The surface this antibody covered was a patch of beta strands and their connecting loops, where a run of arginines lay beside a few small hydrophobic side chains. It belonged to a HicA family addiction module toxin from the Terrabacteria group, and the binder was an Fv. Every structure here was a model, and every verdict on binding came from calculation, with nothing measured at the bench.

The target sequence: MRLAKAARVLAALERDGWIEVRRRGSHRILVKADVQRVFAYHDTVDLGRSKLVRVAKDFGYSLAELRRMV

The starting Fv: VH: EVQLVESGGGVVQPGRSLRLSCAASGFTINDYSMHWVRQAPGKGPEWVAVILRGVNKKHSADSVKGRFTISRDNSFNTLYLQMNSLGPEDTAVYYCAREDEDDSDDGDTLALDFWGQGTLVTVSS VL: QSVLTQPPSVSGAPGQRVTISCTGSSSLFGDDSSLHWYQQLPGRAPKLLIFDYNKRPSGVPDRFSGSKSGTSASLAITGLQTEDEAYYYCQSSNIINFDSVFGGGTKVTVL

Co-folded model of the target and the binder:
């Protein structure tokens, strides 16, 4: 099982043009091209396959694309 | 020093349009989510609209949706409110306000930490 | 439509303590929400007084304090002074929701 830190996944999303516009607790509101999505993981959380699949789907990536970005 | 100075208020007839400006100084307006808040005579504040920091994403209260548009011009460091189809219920002092941008581990509070002096809009026939 | 309820007025003599309540539905007081207090002096814009229930900005005297209990928040003013005569508003904001809700306000009268 390959784990990724939530902070590294977030950084990858930001490198691909997602902009954080609000943050509180474990929730971050990201915007890209007028599309708004919630990233709901604290920086220190380890994301396994099922959580990475959910993030990929929510932000419009395949799991493979997301893993290459991280 | 942080300052917000609203202008463009006045007396207008029902059905008319008006554009408010809010000149910001002491900070870069695009680094903060910016708000318009209005206060009718003798009433508490009512949130009107927000434009989010760093992006052109906007949201407005149901009471003004479709009629009012918030916008930002980063080259002039200025916030705007375009108000169309004005009615008597829109009579208020209009404030621009800055949403707190906190770098701490606690995250955003969403508090409005600076307000301008306000500009009065009166809709009267 | 979510509503924050405040008493319309409270009063006290100089040196006394007054409290102002702010109550509403549980959604206005959840983990993704924050609640703030503003002071509005006559003829002036509102000024941030307390943020995130109980935090005080630089320059606000420590006789102003805030607290939360369940679906209620409270602003306390100790050592009441004549310059504290003003309107006080609570505000709830949610990080996911763009809408913001203000209370109707409480007039503090210094006797």
């Amino acid at each position: 099982m390959r784990l990724a830190k939530a902070a590294r996944v977030l950084a990858a999303l930001e490198r691909d043009g997602w902009i954080e516009v609000r943050r509180r607790g474990s929730h971050r509101i990201l915007v890209k091209a007028d599309v708004q999505r919630v990233f709901a993981y604290h920086d220190t959380v380890d994301l396994g396959r099922s959580k990475l699949v959910r993030v990929a789907k929510d932000f419009g990536y395949s799991l493979a694309e997301l893993r290459r970005m991280v | 020093e942080v300052q917000l100075v609203e202008s463009g208020g006045g007396v207008v007839q029902p059905g008319r349009s008006l554009r408010l400006s809010c000149a910001a100084s002491g900070f870069t307006i695009n680094d903060y989510s910016m708000h318009w808040v209005r206060q009718a005579p003798g009433k508490g504040p009512e949130w009107v609209a927000v434009i989010l920091r760093g992006v052109n994403k906007k949201h407005s209260a149901d009471s003004v949706k479709g009629r009012f548009t918030i916008s930002r011009d980063n080259s002039f460091n200025t916030l705007y409110l375009q108000m169309n189809s004005l009615g008597p219920e829109d009579t208020a002092v209009y404030y621009c306000a800055r949403e707190d941008e906190d770098d701490s581990d606690d995250g955003d509070t969403l508090a409005l930490d600076f307000w301008g002096q306000g500009t009065l809009v009166t809709v009267s026939s | 439509q979510s509503v924050l309820t405040q008493p319309p007025s409270v009063s006290g003599a100089p040196g006394q303590r007054v409290t102002i309540s702010c109550t509403g539905s549980s959604s206005l007081f959840g983990d993704d929400s924050s609640l703030h207090w503003y002071q509005q002096l006559p003829g002036r814009a509102p000024k941030l007084l307390i943020f995130d229930y109980n935090k005080r900005p630089s320059g606000v005297p420590d006789r102003f304090s805030g607290s939360k209990s369940g679906t209620s928040a409270s602003l306390a003013i100790t050592g009441l002074q004549t310059e504290d005569e003003a309107y006080y508003y609570c505000q709830s904001s949610n990080i996911i929701n763009f809408d913001s809700v203000f209370g109707g306000g409480t007039k503090v009268t210094v006797l």

Binder residues carry VH or VL and are numbered sequentially along each chain, without an antibody numbering scheme. Residues with no chain label are the target's.

At the start, CDR-H2 lay over I19, V21 and V31 and reached D34 and Q36. CDR-H3 and the light chain gathered around R22, R23, R24 and H27, with salt bridges from VH E99 to R22 and from VL D52 to R24. This Fv was the first template, meaning the best design so far, on which each new design was built and against which it was judged.

The first design, VH E99Y/T109H, was predicted to impair binding severely. No reliable pose emerged, so only the old contacts could guide us. VH E99 had paired with R22, while VH T109 had only grazed R24. Tyrosine cannot replace that negative charge, which made the salt bridge a plausible casualty, though the two swaps were not separated.

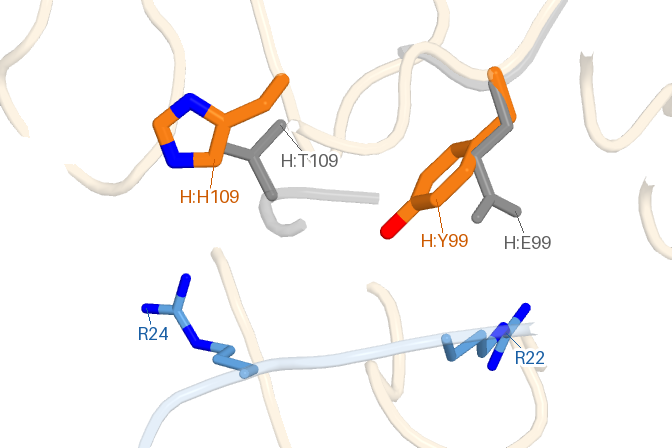
VH E99Y/T109H laid onto the template's pose near R22 and R24, with old side chains in gray, new ones in orange and target residues in blue. Throughout, dashed lines are the polar contacts of just the one model drawn; the text goes by what most predictions agree on, which may be fewer bonds.

VH D106G was predicted to be harmless. The aspartate, in CDR-H3, had brushed G25, and the glycine brushed R24 and G25. That acid apparently contributed little, even beside so basic a surface. The template stayed as it was.

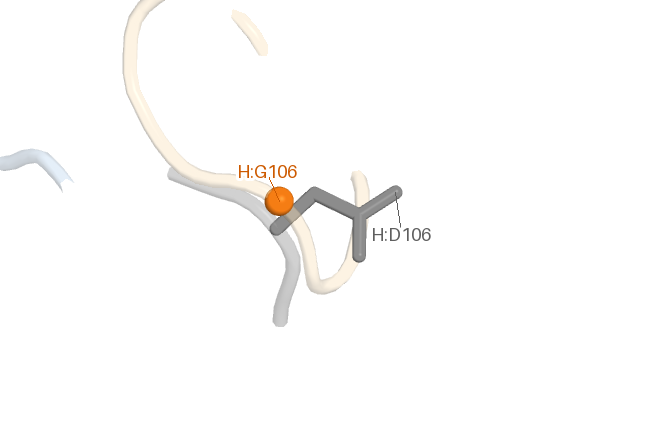
VH D106G, with no target residue near enough to be drawn.

VH K57Y/D106P with VL S33Q/I95W gave a large predicted loss, and the complex could not be placed with confidence. VH K57 had rested on D34 and Q36, and the backbone of VL S33 had bonded to R24. VL I95 had lain against R22, R23 and R24. Tryptophan may have been too large there, or proline may have distorted CDR-H3, but any of the swaps could have contributed.

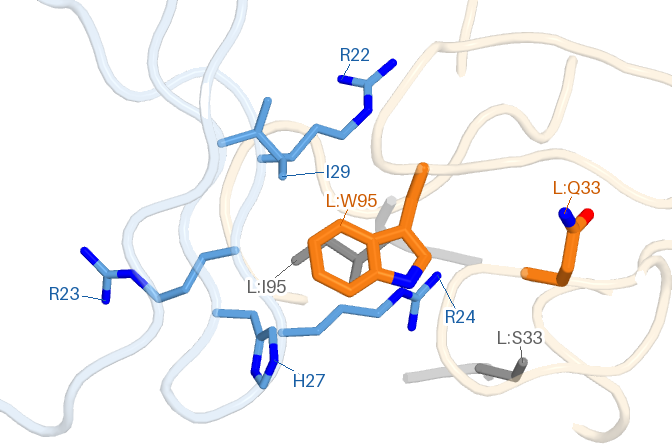
VL S33Q/I95W with R22, R23, R24, H27 and I29.

VH K57N on its own left predicted binding about level. Where lysine had leaned on D34 and Q36, asparagine touched V31 and D34 and hydrogen-bonded to the D34 backbone. A neutral polar side chain could evidently stand in for the charge on this template, but the swap was not kept.

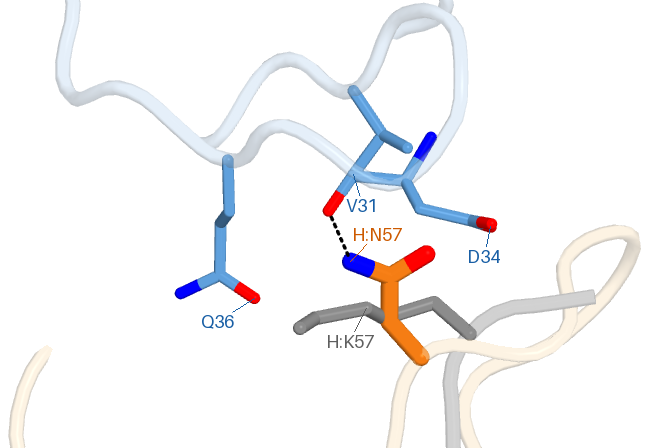
VH K57N with V31, D34 and Q36.

VH S104D/T109E underperformed in silico and yielded no trustworthy pose. The serine and threonine had made only glancing contact with R23 and R24, respectively. Adding acids near arginines sounds attractive, but CDR-H3 was already rich in them, and repulsion within the loop may have outweighed any attraction.

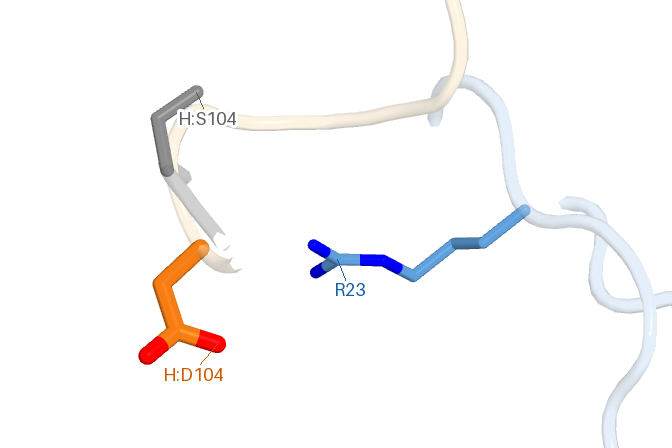
VH S104D with R23.

VH L52M/D108N was predicted to make little difference. Methionine kept the leucine's contact with V21 and also reached R22. Asparagine lost some packing against R23 but preserved the aspartate's hydrogen bonds to the R23 backbone and to R24, which suggested that these needed no charge. Elsewhere, VH D103 gained a salt bridge to R23 and VH D106 a backbone bond to G25. Neither swap was carried forward.

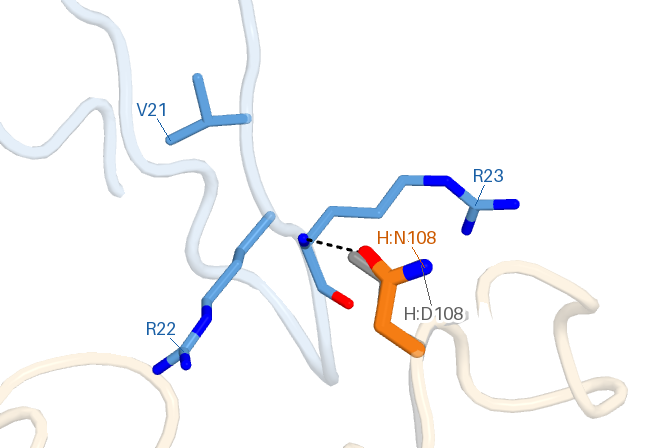
VH D108N with V21, R22 and R23.

VH E99D/L110Q with VL D32N/S33R was a poorer predicted binder, with an uncertain pose. VH E99 and VH L110 had both held R22, VL D32 had hydrogen-bonded to H27, and VL S33 to R24. A shorter acid and a polar replacement for leucine could have loosened the hold on R22, while the new arginine risked repelling R24.

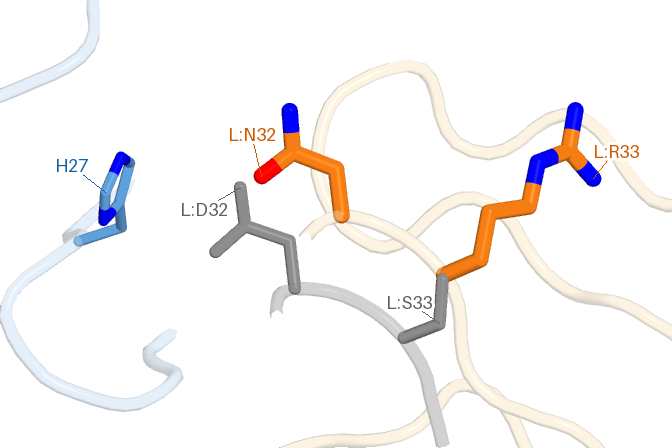
VL D32N/S33R with H27.

VH S33D/G107T was predicted to be very harmful, and no dependable complex was modelled. VH S33, in CDR-H1, had had no steady contact, and VH G107 had only skimmed R23, so the contacts did not explain the result. Glycine allows backbone shapes that threonine resists, which might have mattered beside VH D108.

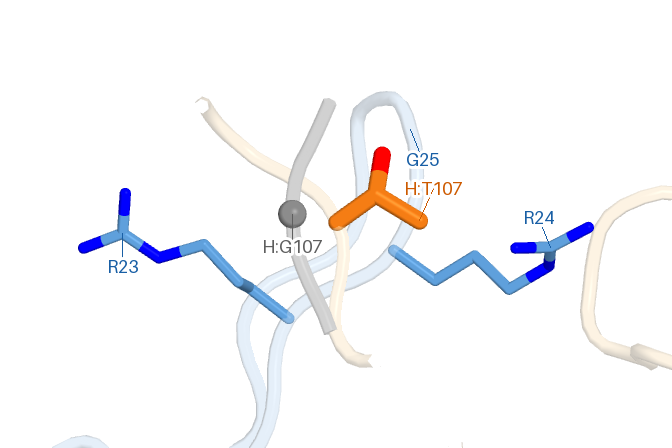
VH G107T with R23, R24 and G25.

VH L110K with VL F98Y brought a predicted loss, leaving the binding mode unresolved. Both original side chains had packed against R22, and the phenylalanine also against Q36. Lysine would have put a positive charge beside that arginine, and tyrosine would have added a hydroxyl needing a partner. Either could have been costly.

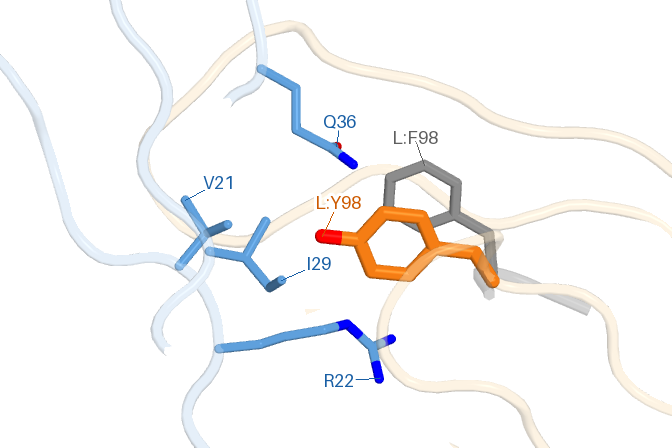
VL F98Y with V21, R22, I29 and Q36.

VH G54A/G107A with VL D32S/I95K underperformed badly in silico, with no convincing pose. The glycines had sat at the fringes of I19 and R23, and VL D32 had bonded to H27. Lysine in place of VL I95 would have faced the arginine run, a likely source of repulsion, though the other swaps clouded that reading.

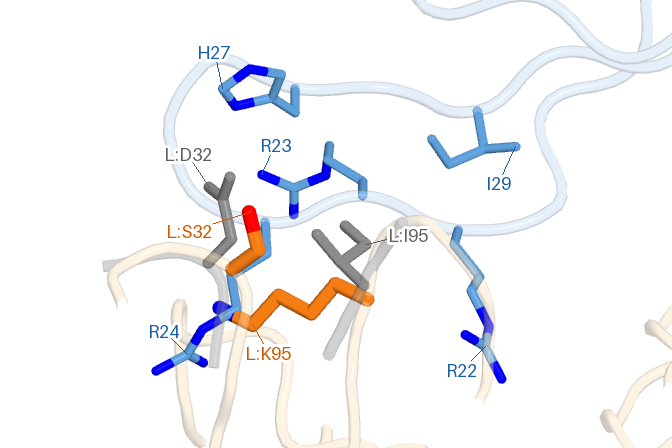
VL D32S/I95K laid onto the template's pose near R22, R23, R24, H27 and I29.

VL N94H/I95L was predicted to improve binding. Both CDR-L3 positions kept their backbone hydrogen bonds to R22. Leucine gave up the isoleucine's contact with R23, held on to R22 and R24, and reached H27 and I29, so moving the branch point outward may have given a better fit. VH K57 added contact with V31 and a salt bridge to D34, and the VL I96 backbone bonded to Q36, while the bonds from VL D32 to H27 and VL S33 to R24 disappeared. The pair shared the credit, and this became the template.

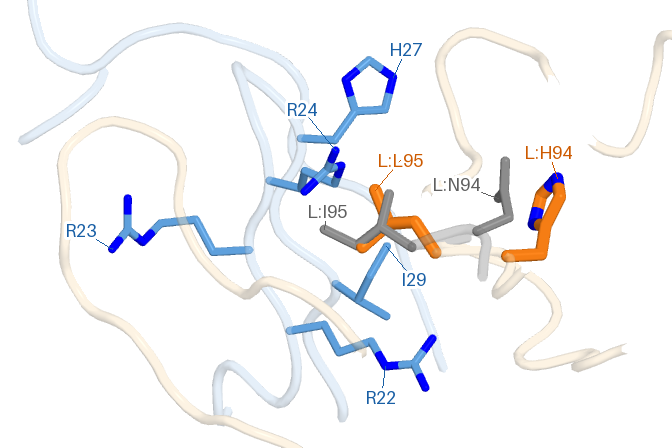
VL N94H/I95L with R22, R23, R24, H27 and I29.

VH T109E with VL L95T was predicted to impair binding. Threonine kept the backbone bond to R22 and still touched R24 and I29, but lost the leucine's packing on R22 and H27, probably because it was shorter. The glutamate found no steady partner, and VH D108 lost its bond to R24. A restored bond from VL D32 to H27 and new contact between VL I96 and V38 apparently did not compensate.

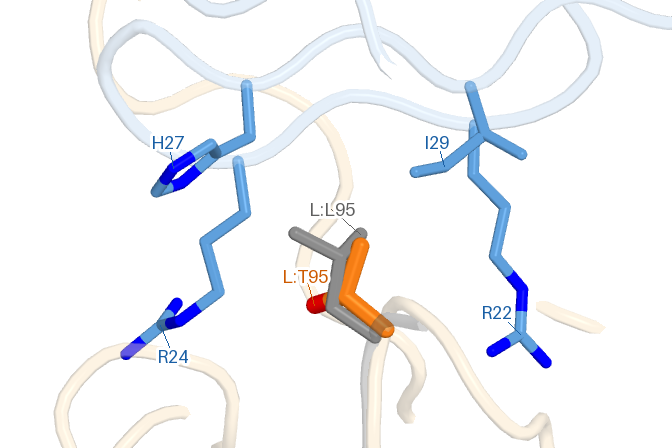
VL L95T with R22, R24, H27 and I29.

VH S104G/T109K was neutral in silico. The backbone bond from VH S104 to R23 and the faint touch of VH T109 on R24 both vanished, and neither new residue held the target. VL S34 picked up a bond to R24 as VH D108 lost one, and VL F98 left Q36. These CDR-H3 side chains seemed peripheral, and the template stood.

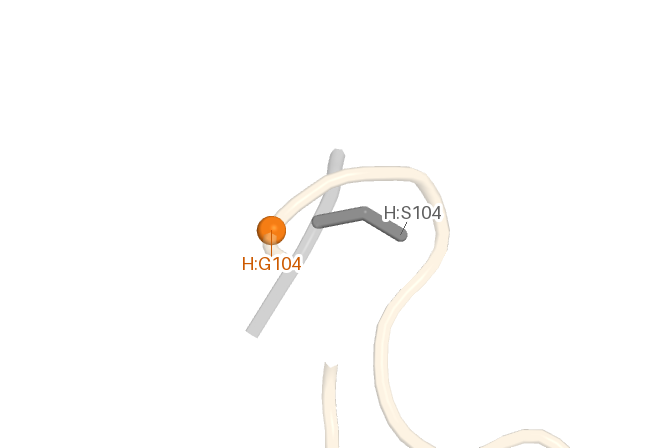
VH S104G, with no target residue within drawing distance.

VH L52Y/G54N/D106G with VL S93Q outperformed the template in silico. Leucine had touched only V21, whereas tyrosine covered V21 and V31 and hydrogen-bonded to Q36, suiting a hydrophobic patch with a polar rim. VH N54 bonded to the E20 backbone, where glycine had merely grazed I19, and VL Q93 lay against R22, where serine had had no steady contact. VH G106 stayed marginal, consistent with its earlier neutral showing. VL I96 gained V38 and VL F98 lost Q36. No single swap could claim the gain, and all passed into the new template.

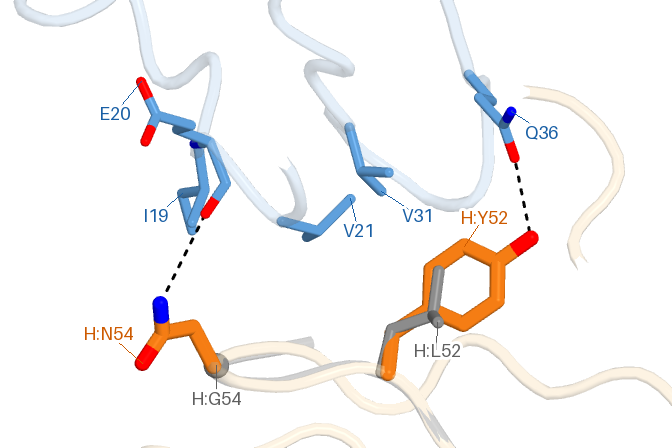
VH L52Y/G54N with I19, E20, V21, V31 and Q36.

VH D108N/A111Y with VL S34D/K55N was a far poorer predicted binder and had no credible pose. VH D108 had bonded to R23 and R24, but asparagine had been tolerated there on an earlier template. Of the others, VL S34 had brushed R24, and VH A111 and VL K55 had had no steady contacts. The contacts left this unexplained, though a bulky tyrosine might have disturbed CDR-H3.

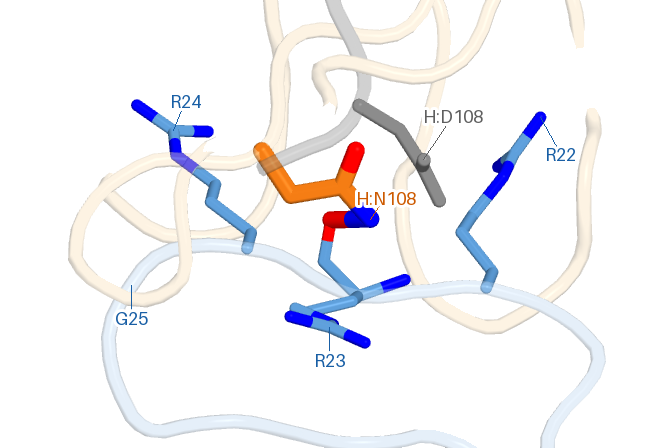
VH D108N with R22, R23, R24 and G25.

VH R53M/K57T produced a steep predicted loss, and the model settled on no firm pose. VH R53 had formed a salt bridge with E20 and bonded to the V21 backbone, which methionine's side chain could not reproduce. VH K57 had by then paired with D34 and packed on V31 and Q36. Since asparagine had once served there, suspicion leaned toward the lost arginine, without clearing threonine.

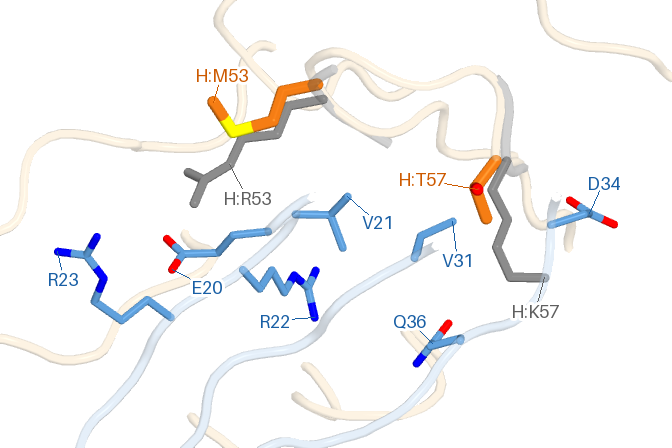
VH R53M/K57T laid onto the template's pose near E20, V21, R22, R23, V31, D34 and Q36.

VL N97S was predicted to be helpful. Neither asparagine nor serine made steady contact with the target, so the contacts offered no explanation. An effect on the shape of CDR-L3 was conceivable. The serine joined the template.

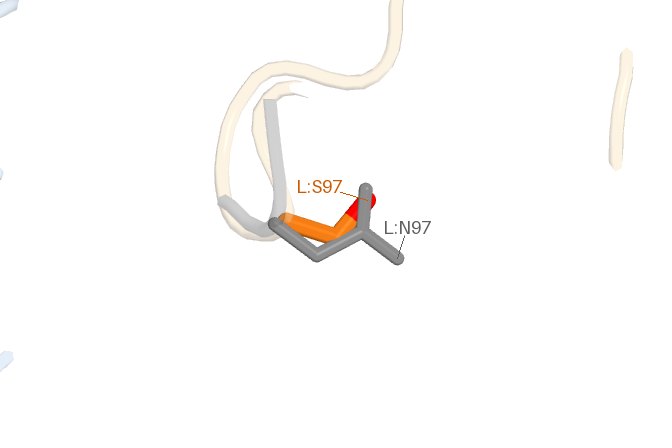
VL N97S, with no target residue close enough to show.

VH Y52F with VL L95Y was predicted to be highly harmful, with no pose secure enough to read. Phenylalanine lacked the hydroxyl that had bonded to Q36, although leucine and methionine had managed without it. Tyrosine may also have crowded the space that VL L95 had filled among R22, R24, H27 and I29. The two effects could not be disentangled.

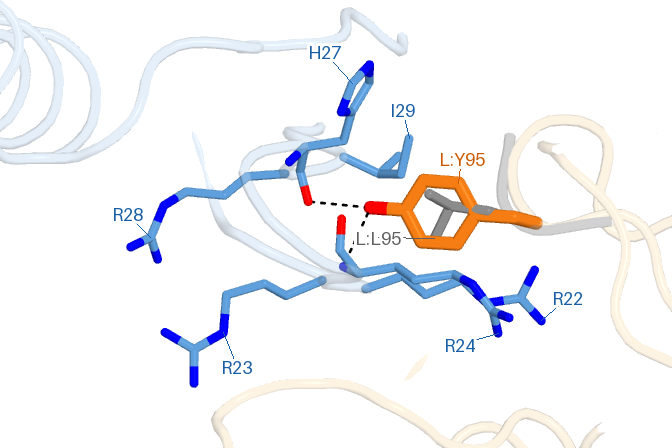
VL L95Y with R22, R23, R24, H27, R28 and I29.

The best design overall therefore carried VH L52Y/G54N/D106G and VL S93Q/N94H/I95L/N97S. It was a far better predicted binder than the starting Fv, although confidence in its modelled interface was only moderate.

Its sequences: VH: EVQLVESGGGVVQPGRSLRLSCAASGFTINDYSMHWVRQAPGKGPEWVAVIYRNVNKKHSADSVKGRFTISRDNSFNTLYLQMNSLGPEDTAVYYCAREDEDDSDGGDTLALDFWGQGTLVTVSS VL: QSVLTQPPSVSGAPGQRVTISCTGSSSLFGDDSSLHWYQQLPGRAPKLLIFDYNKRPSGVPDRFSGSKSGTSASLAITGLQTEDEAYYYCQSQHLISFDSVFGGGTKVTVL

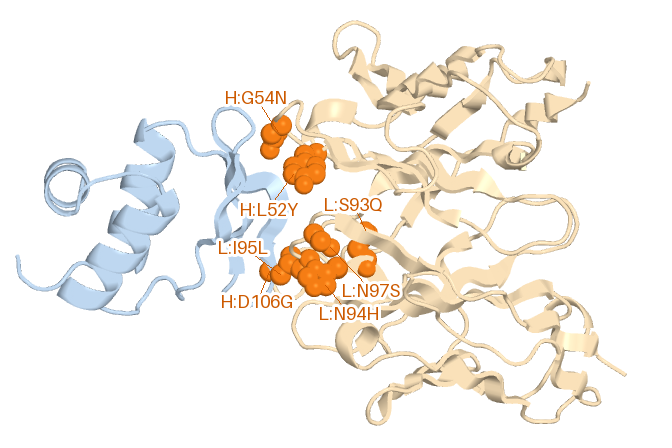
The whole final complex, with the target in pale blue, the binder in pale orange and side chains that differ from the start as orange spheres.

So what did this target want? The predictions favored a close hold on its arginines. R22 took an acid at VH 99, hydrophobic side chains at VH 110 and VL 98, a glutamine at VL 93, and backbone bonds from VL 94 and VL 95. R24 paired with the acid at VL 52, while VH 108 bonded along the R23 backbone with either aspartate or asparagine. At VL 95 the favored side chain was a medium-sized aliphatic one, with leucine reaching H27 and I29.

On the neighboring patch, the models favored tyrosine at VH 52 and valine at VH 55 over V21 and V31, arginine at VH 53 facing E20, and lysine or asparagine at VH 57 beside D34. Serine was preferred to asparagine at VL 97, for no visible reason.

The things to avoid were less certain, since every losing design combined swaps. Predicted losses accompanied aromatic, charged or small polar residues at VL 95, polar or basic ones at VH 110, extra acids in CDR-H3, and replacement of VH R53, VH E99 or VH G107. On this basic surface, the predictions favored well-placed charges and snug packing over simply adding negative charge.